User: What surface does this nanobody cover on its target, a GP-PDE domain-containing protein from Bdellovibrionales?

Target sequence: MQYIKHRINSLVELEKLPEGLGAELDLRAKSDSIYIHHDPFQSGDDFEDYLKLWVSRKRGTLILNTKEDGLEEEVLNLLGKYSVKDFFFLDTAFPTLVKWSLRKAEKRFAVRISEYEDIQVLNHFRAKLDWVWLDSFSGLPASPEILKQLNGFKVCLVSPELQSYAPEKIQEFKEQLGGYLDAVCTKLPEEWGWQK

Starting nanobody: QVQLVESGGGLVQAGGSLRLSCAASGFTYSILVMRWYRQAPGKEREWVAAILSDGVSTYYADSVKGRFTISRDNAKNTVYLQMNSLKPEDTAVYYCNVETPVSPFYREDYWGQGTQVTVSA

In silico complex, binder last:
């Protein structure tokens, strides 16, 4: 299972990321560059500088949360420049997700599944996208029947502490969901069993 | 076949200097990044420094910043680690690591056999 550290949004934070861990970060555009920040109307570190630091050490999967629509081509060009291949885009607007899966044949995107999405949406993306972003807002994210339908995708779980659950909820999610997961996005990788 | 050969290790007194080299051969594609790691007895292997294919983008662990300098010769596929102001805590086996594409879709990293650096008090 891949352990992906949530919201590594600066060069300083990335410098502290242990080897082998993945990272999730938030991307925005300003003028002619891509920078890193969760919130609008802010400044942040340059994404190309982040990628240079990324490849300087051994890493896990990179999750690219694009906070603005239309960044994908420029981000893919930069990823290609540094030969970063193990990544996926997150929170892509639905028309853009359809564009890239159907017309561009780029599979490294996630479709989100939670207690609020109909699982049938997933069937439109089979063999067209690689990842499911498994999210939860009010309980366990999926029944056992739904979890079996995720077969054929790589599954990344949103760890419960990211959705305002108490950290002890991680043990319940680990016990109920762990057999279905390829990755977890978390602030607490040690609680998921990661060892340095 | 792919080979990484480290050299330049040895015994040196504290405050001294050593220069490590790692020659890489047998690669089909350009080497994307060259790195140094070290492992002291009873400790986990730790990253020391990296240099990207541009020859100027360099990164260092905090414990070696200002004392160690990484460089590379792309024509020879060789990476160097100039180690100055050596301390007893720098005593370790130093490993060369390189990362390169092996196909359009895959990258692999390769490790040298290591070279011993011993810094006496």
């Amino acid at each position: 299972m891949q352990y992906i550290k949530h919201r590594i949004n600066s060069l300083v934070e990335l410098e502290k990321l242990p080897e082998g861990l993945g990272a999730e970060l938030d991307l925005r555009a300003k003028s002619d560059s891509i920078y890193i920040h969760h919130d609008p109307f802010q400044s942040g570190d340059d994404f190309e500088d982040y990628l240079k630091l990324w490849v300087s050490r051994k890493r896990g999967t990179l999750i690219l949360n694009t906070k603005e629509d239309g960044l994908e081509e420029e981000v893919l060009n930069l990823l290609g420049k540094y030969s970063v291949k193990d990544f996926f885009f997150l929170d892509t607007a639905f028309p853009t997700l359809v564009k890239w899966s159907l017309r561009k044949a780029e599979k490294r995107f996630a479709v989100r599944i939670s207690e609020y999405e109909d699982i049938q949406v997933l069937n439109h993306f089979r063999a067209k996208l690689d990842w499911v972003w498994l999210d939860s807002f009010s309980g366990l994210p999926a029944s056992p029947e739904i979890l079996k339908q995720l077969n054929g995708f790589k599954v990344c779980l949103v760890s419960p502490e990211l959705q305002s659950y108490a950290p002890e909820k991680i043990q319940e999610f680990k016990e109920q969901l762990g057999g279905y997961l390829d990755a977890v996005c978390t602030k607490l990788p040690e609680e998921w069993g990661w060892q340095k | 076949q792919v080979q990484l050969v480290e050299s330049g290790g040895g015994l040196v007194q504290a405050g001294g200097s050593l220069r490590l080299s790692c020659a890489a051969s047998g690669f089909t594609y350009s080497i994307l990044v060259m790195r140094w790691y070290r492992q002291a007895p009873g400790k986990e292997r730790e990253w020391v420094a990296a240099i990207l294919s541009d020859g100027v983008s360099t990164y260092y662990a905090d414990s070696v910043k200002g004392r160690f300098t990484i460089s590379r010769d792309n024509a020879k596929n060789t990476v160097y680690l100039q180690m100055n102001s050596l301390k007893p805590e720098d005593t370790a086996v130093y490993y060369c690591n390189v990362e390169t594409p092996v196909s359009p879709f895959y990258r692999e990293d390769y490790w040298g056999q290591g070279t011993q650096v011993t810094v006496s008090a």

Reply: It covers a lysine-rich patch of helix and loop. The target's helical residues K52, L53, V55 and S56 lie against CDR2, while R35 in the nanobody's CDR1 hydrogen-bonds to that helix's backbone. The framework meets the target's loop residues E19, R57 and K58, and CDR3 reaches K58 and S83. Numbering runs sequentially along each chain, without an antibody scheme. Nothing here is measured: structures and binding effects alike are computed predictions.

User: What does the first trial, L52W in CDR2, do?

Reply: It makes a far poorer predicted binder. The nanobody's L52 rests against the target's K52 and V55, and with tryptophan there, no reliable binding pose emerges. The large double ring may not fit against the helix.

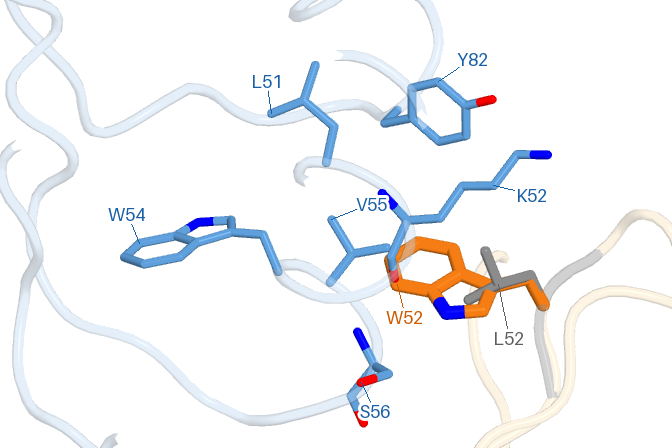
L52W is overlaid on the earlier pose, with the old side chain gray, the new one orange, and target residues including K52, V55 and Y82 blue. The close-ups each come from a single predicted structure, whose polar contacts are dashed; the text counts only contacts that most of the models share.

User: And P104K, in CDR3?

Reply: Predicted binding is stronger, and this becomes the best design so far. Proline only grazes the target's K85, whereas the new lysine makes a backbone hydrogen bond to it, as does the neighboring binder residue S103. Since these are backbone bonds, the gain may come from how the loop settles without a rigid proline.

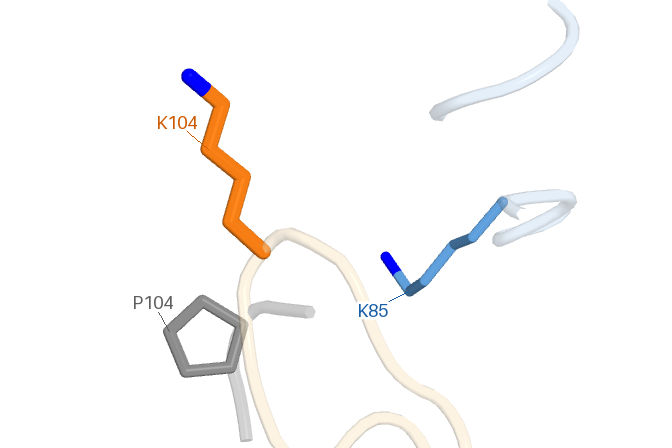
P104K is shown beside the target's K85.

User: With K104 kept, what about L52Y and Y59R in CDR2, plus N97R in CDR3?

Reply: That trial ranks far lower, with no dependable pose. Before the swaps, L52 touches the target's K52 and V55, Y59 lies across K52, L53 and S56, and N97 brushes K58. Arginines near those lysines could be repelled, but no single swap can be blamed.

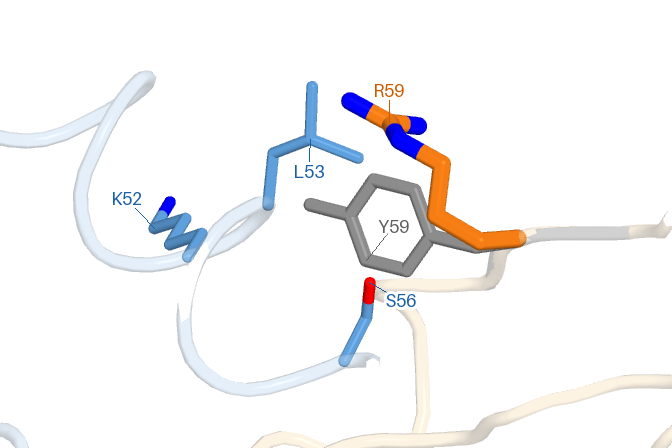
Y59R is laid onto the earlier pose near the target's K52, L53 and S56.

User: How does D109L in CDR3 fare?

Reply: Predicted binding is much weaker. The aspartate forms a salt bridge with the target's K58, which leucine cannot do, and the variant has no convincing placement. That suggests the charge pair helps anchor the nanobody.

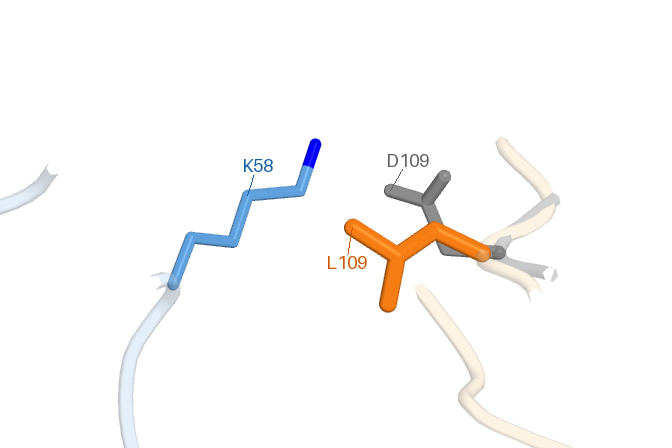
D109L is overlaid on the earlier pose beside the target's K58.

User: What happens with N97V alone?

Reply: It is a much poorer predicted binder. Asparagine only skims the target's K58, and valine makes no lasting contact. The pose shifts, however: the binder's R35 stops packing against S56, and S103 loses its backbone bond to K85. N97 may therefore help position the residues that do touch the target.

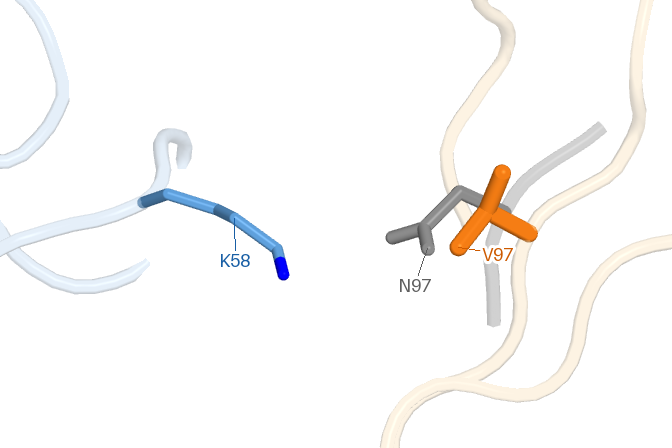
N97V is shown with the target's K58.

User: What about a small side chain in CDR2, with L52S?

Reply: The design ranks far lower. It cannot be placed with confidence, and serine is probably too short and polar to replace leucine against the target's K52 and V55. Taken with the tryptophan result, this suggests a need for a nonpolar side chain of moderate size.

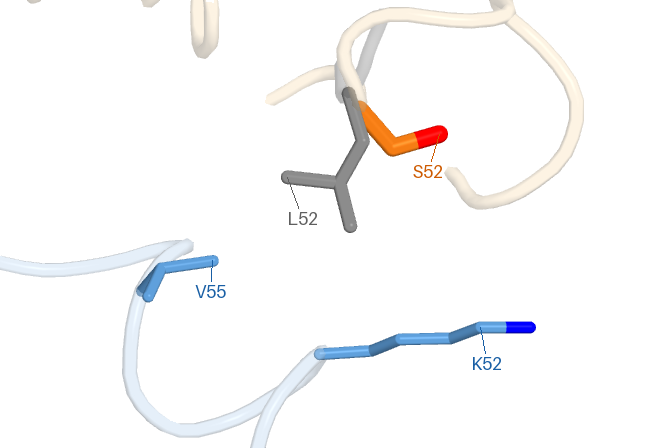
L52S is laid onto the earlier pose next to the target's K52 and V55.

User: How do K104P and Y106D do together in CDR3?

Reply: Predicted binding is about the same, so the best design so far keeps K104 and Y106. The restored proline retains the backbone bond to the target's K85, though S103 loses its own. D106 gives up tyrosine's faint contact with K85, and the binder's V33 settles against V55. Lysine at 104 thus looks dispensable, at least alongside D106.

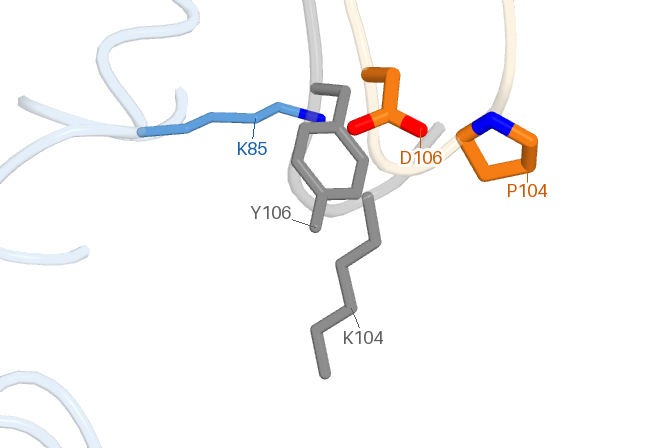
K104P and Y106D are shown with the target's K85.

User: And L32V, in CDR1?

Reply: This one is a poorer predicted binder. Leucine reaches the target's S83, while the shorter valine holds no consistent contact, and the binder's S103 loses its bond to K85. The extra reach of leucine seems useful here.

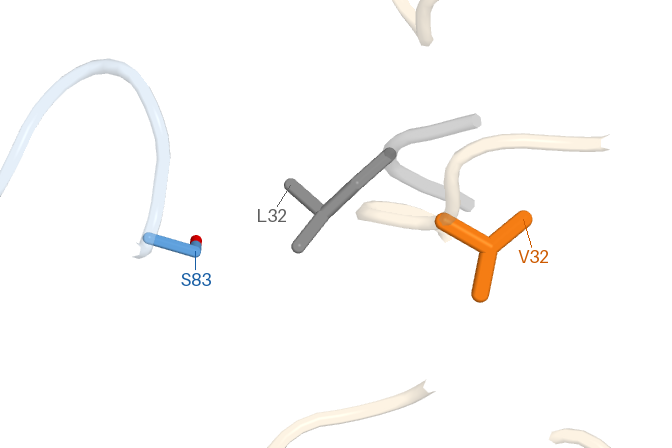
L32V is shown near the target's S83.

User: What comes of V33S in CDR1 combined with Y59L and D109Y?

Reply: The combination ranks far lower and yields no trustworthy pose. It alters V33's light touch on the target's V55, removes the Y59 ring from the helix, and takes away the acid paired with K58. Given D109L, that last loss could be enough, but the trial does not separate the swaps.

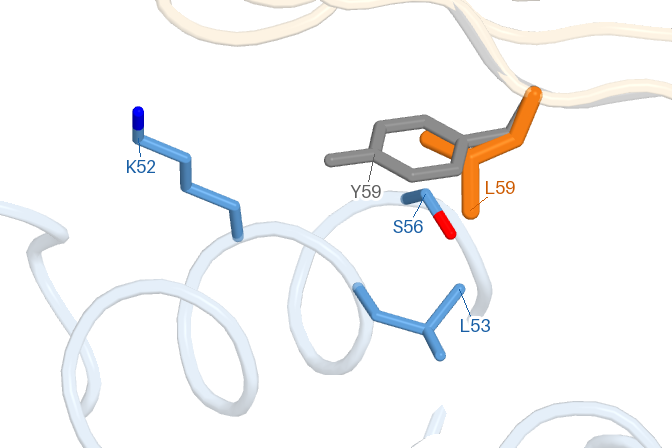
Y59L is overlaid on the earlier pose with the target's K52, L53 and S56.

User: What about T58A in CDR2 with F105Y in CDR3?

Reply: The pair gives a better predicted binder, and both swaps are carried forward. Binder position 58 has no stable target contact before or after. F105 only brushes the target's K85 and R108, whereas tyrosine packs against R108, as aromatic rings often do with arginine. The binder's K104 also ends up near R108, a potentially unfavorable meeting of positive charges. The new packing could explain the gain, although T58A may contribute indirectly.

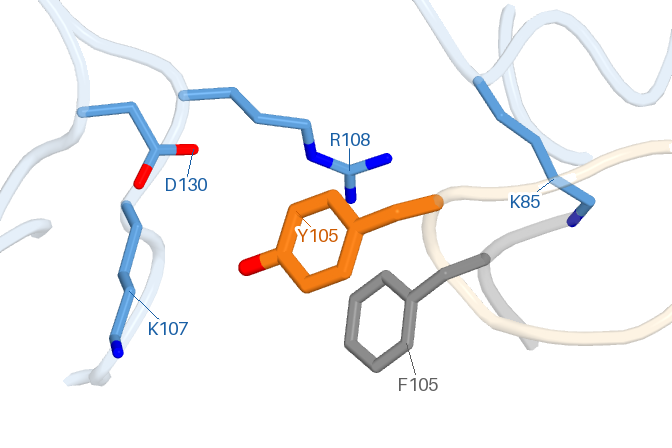
F105Y is shown among the target's K85, K107, R108 and D130.

User: From there, what do L52Q and S103Q do?

Reply: They leave predicted binding far weaker, with no reliable pose. In the best design so far, L52 nestles against the target's K52, V55 and Y82, while S103 just grazes K85. A polar glutamine plausibly suits leucine's niche poorly, though S103Q may add to the loss.

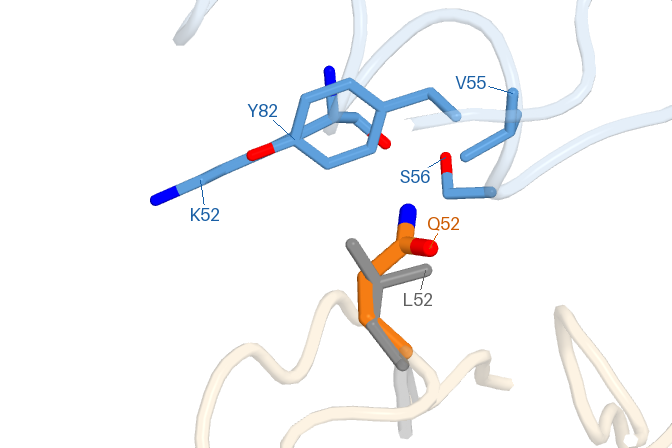
L52Q is laid onto the earlier pose beside the target's K52, V55, S56 and Y82.

User: And E108A, in CDR3?

Reply: It ranks about level and is not kept. Neither glutamate nor alanine makes a sustained contact with the target, which fits the lack of effect.

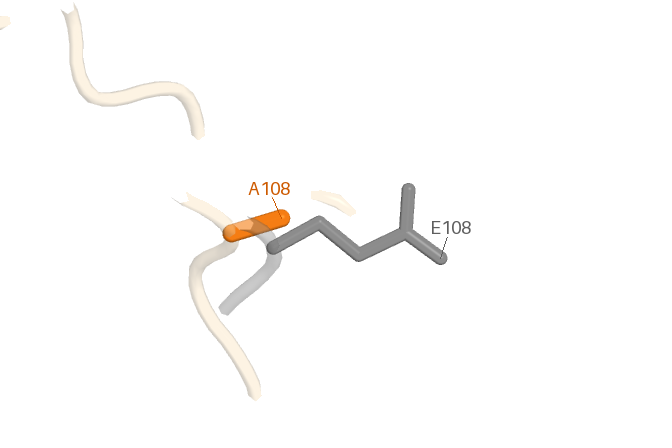
E108A is shown with no target residue close enough to draw.

User: How about S57D in CDR2, with E99D and R107S in CDR3?

Reply: This trial ranks higher, and all three swaps enter the best design so far. Where serine hardly reaches the target's K52, D57 packs against it and forms a salt bridge. Other contacts fade: shortening E99 costs its salt bridge with K58, and S107 only skims K85, which R107 packs against. The binder's R35 and L52 also lose packing on S56 and V55, respectively. Adding an acid and removing an arginine may suit this positive surface, but the credit belongs to the set.

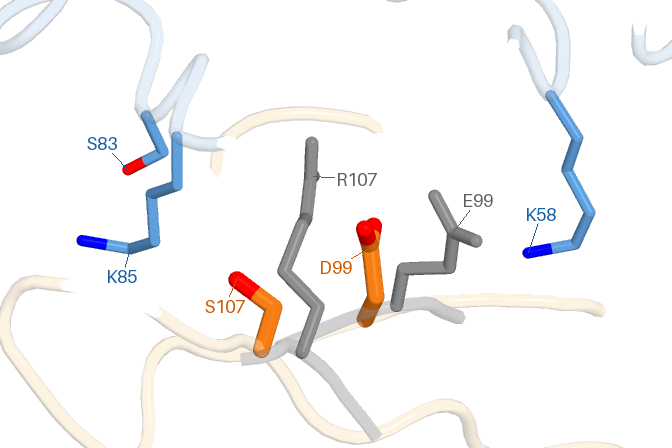
R107S and E99D are shown with the target's K58, S83 and K85.

User: What is the result of L52R, S103G and Y105I?

Reply: A far poorer predicted binder results, without a credible pose. Beforehand, L52 sits against the target's K52 and Y82, S103 has a backbone bond to K85, and Y105 leans on R108. Arginine could repel K52, glycine could loosen CDR3, and isoleucine offers R108 no ring. Any of these might contribute.

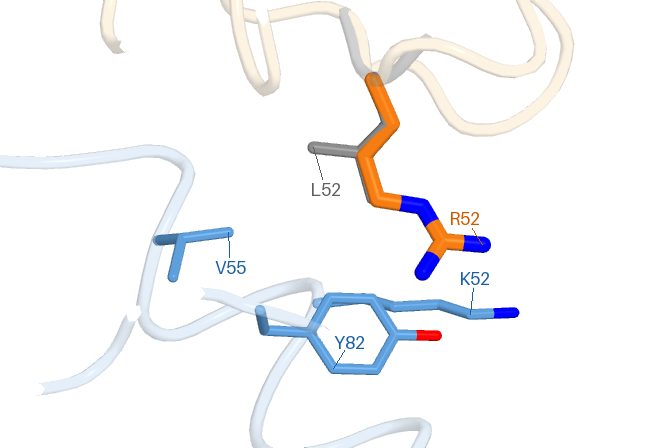
L52R is overlaid on the earlier pose near the target's K52, V55 and Y82.

User: And R35K in CDR1, together with Y59F?

Reply: Predicted binding is essentially unchanged, and neither swap is adopted. Arginine hydrogen-bonds to the backbone of the target's V55 and S56, despite lying near the positive K58. Lysine keeps the V55 bond and packs against S56. F59 covers K52, L53 and S56 just as tyrosine does, suggesting that the ring matters more than its hydroxyl.

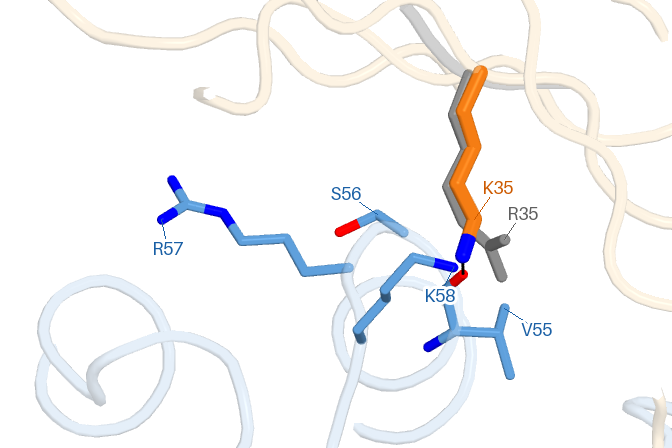
R35K is shown with the target's V55, S56, R57 and K58.

User: Where does L52F with Y106S land?

Reply: It ranks lower. Phenylalanine keeps leucine's contacts with the target's K52 and Y82 and adds V55, while position 106 touches K85 only lightly either way. These contacts do not explain the drop.

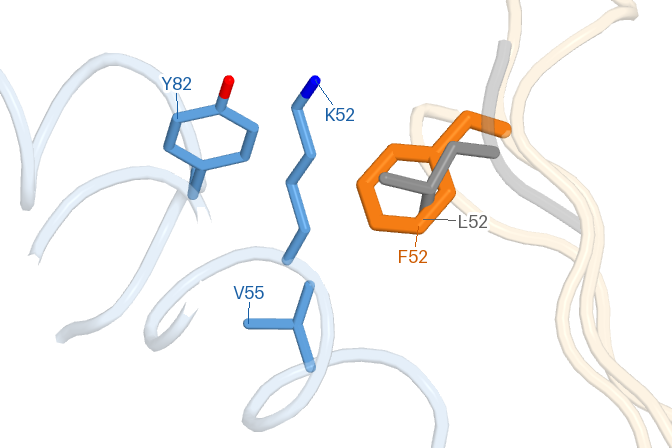
L52F is shown beside the target's K52, V55 and Y82.

User: What about the reversals D57S and Y105F?

Reply: They make a comparable predicted binder, so D57 and Y105 stay. Serine loses the salt bridge and packing with the target's K52, phenylalanine still lies against R108, and the binder's L52 regains V55. Neither that salt bridge nor the tyrosine hydroxyl appears essential, which cautions against crediting the earlier gains to them alone.

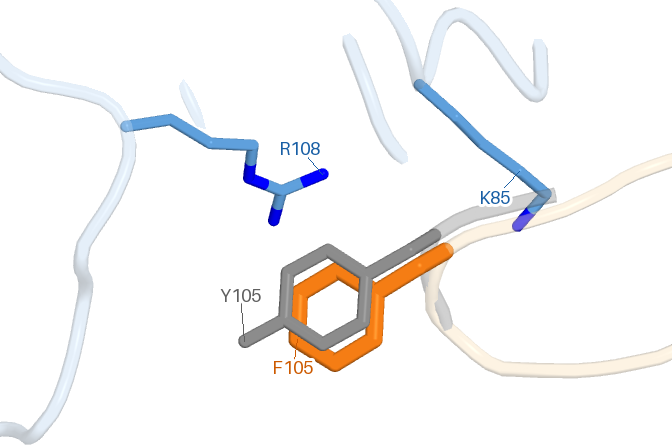
Y105F is shown with the target's K85 and R108.

User: What does R35S do?

Reply: Predicted binding becomes far weaker. Arginine reaches the backbone of the target's V55 and S56, and with serine no dependable pose is found. Since lysine is tolerated alongside Y59F, this position probably needs a long, positively charged hydrogen-bond donor.

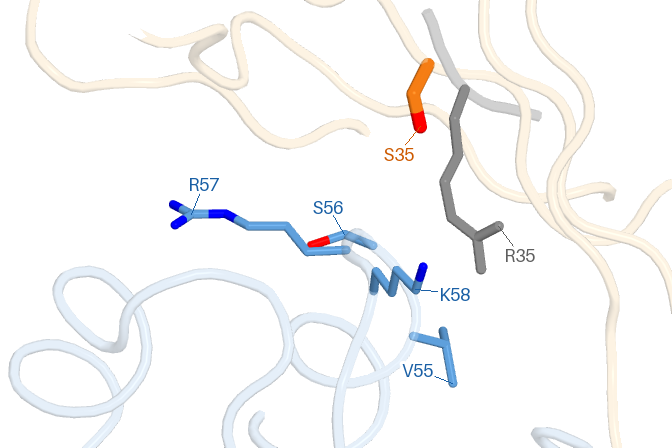
R35S is laid onto the earlier pose with the target's V55, S56, R57 and K58.

User: Which design is best overall, and what does this target want from a binder?

Reply: The best carries S57D, T58A, E99D, P104K, F105Y and R107S. It is a far better predicted binder than the start, and its interface is modelled with confidence.

Final sequence: QVQLVESGGGLVQAGGSLRLSCAASGFTYSILVMRWYRQAPGKEREWVAAILSDGVDAYYADSVKGRFTISRDNAKNTVYLQMNSLKPEDTAVYYCNVDTPVSKYYSEDYWGQGTQVTVSA

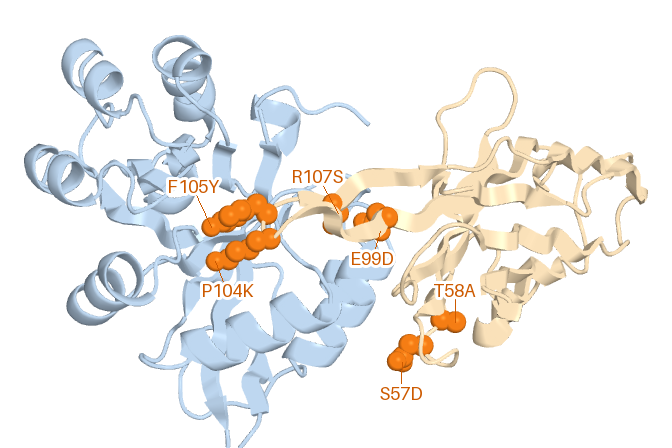
The whole final complex is shown with the target pale blue, the binder pale orange, and side chains that differ from the start as orange spheres.

The predictions favor keeping the core that grips the target's helix and the loop after it. That means a long, positive donor at binder position 35 for the backbone around V55, leucine at 52 against K52 and Y82, and an acid at 109 for K58. They also prefer leucine to valine at 32 and asparagine to valine at 97. An aromatic ring at 59 appears to suit the helix, though that position is never changed alone.

The framework adds modelled contacts that no trial tests: the binder's Y37 with the target's E19, W47 with S56 and R57, K65 with E15, and W111 with K58.

Around that core, the favored design has CDR3 backbone bonds from positions 103 and 104 to the target's K85, a salt bridge from K104 to E106, and an aromatic ring at 105 against R108. An acid at binder position 57 can pair with K52 but seems optional, and binder position 108 tolerates alanine. The changes to avoid, by these predictions, are a very bulky or polar residue at 52, a short side chain at 35, and loss of the negative charge at 109.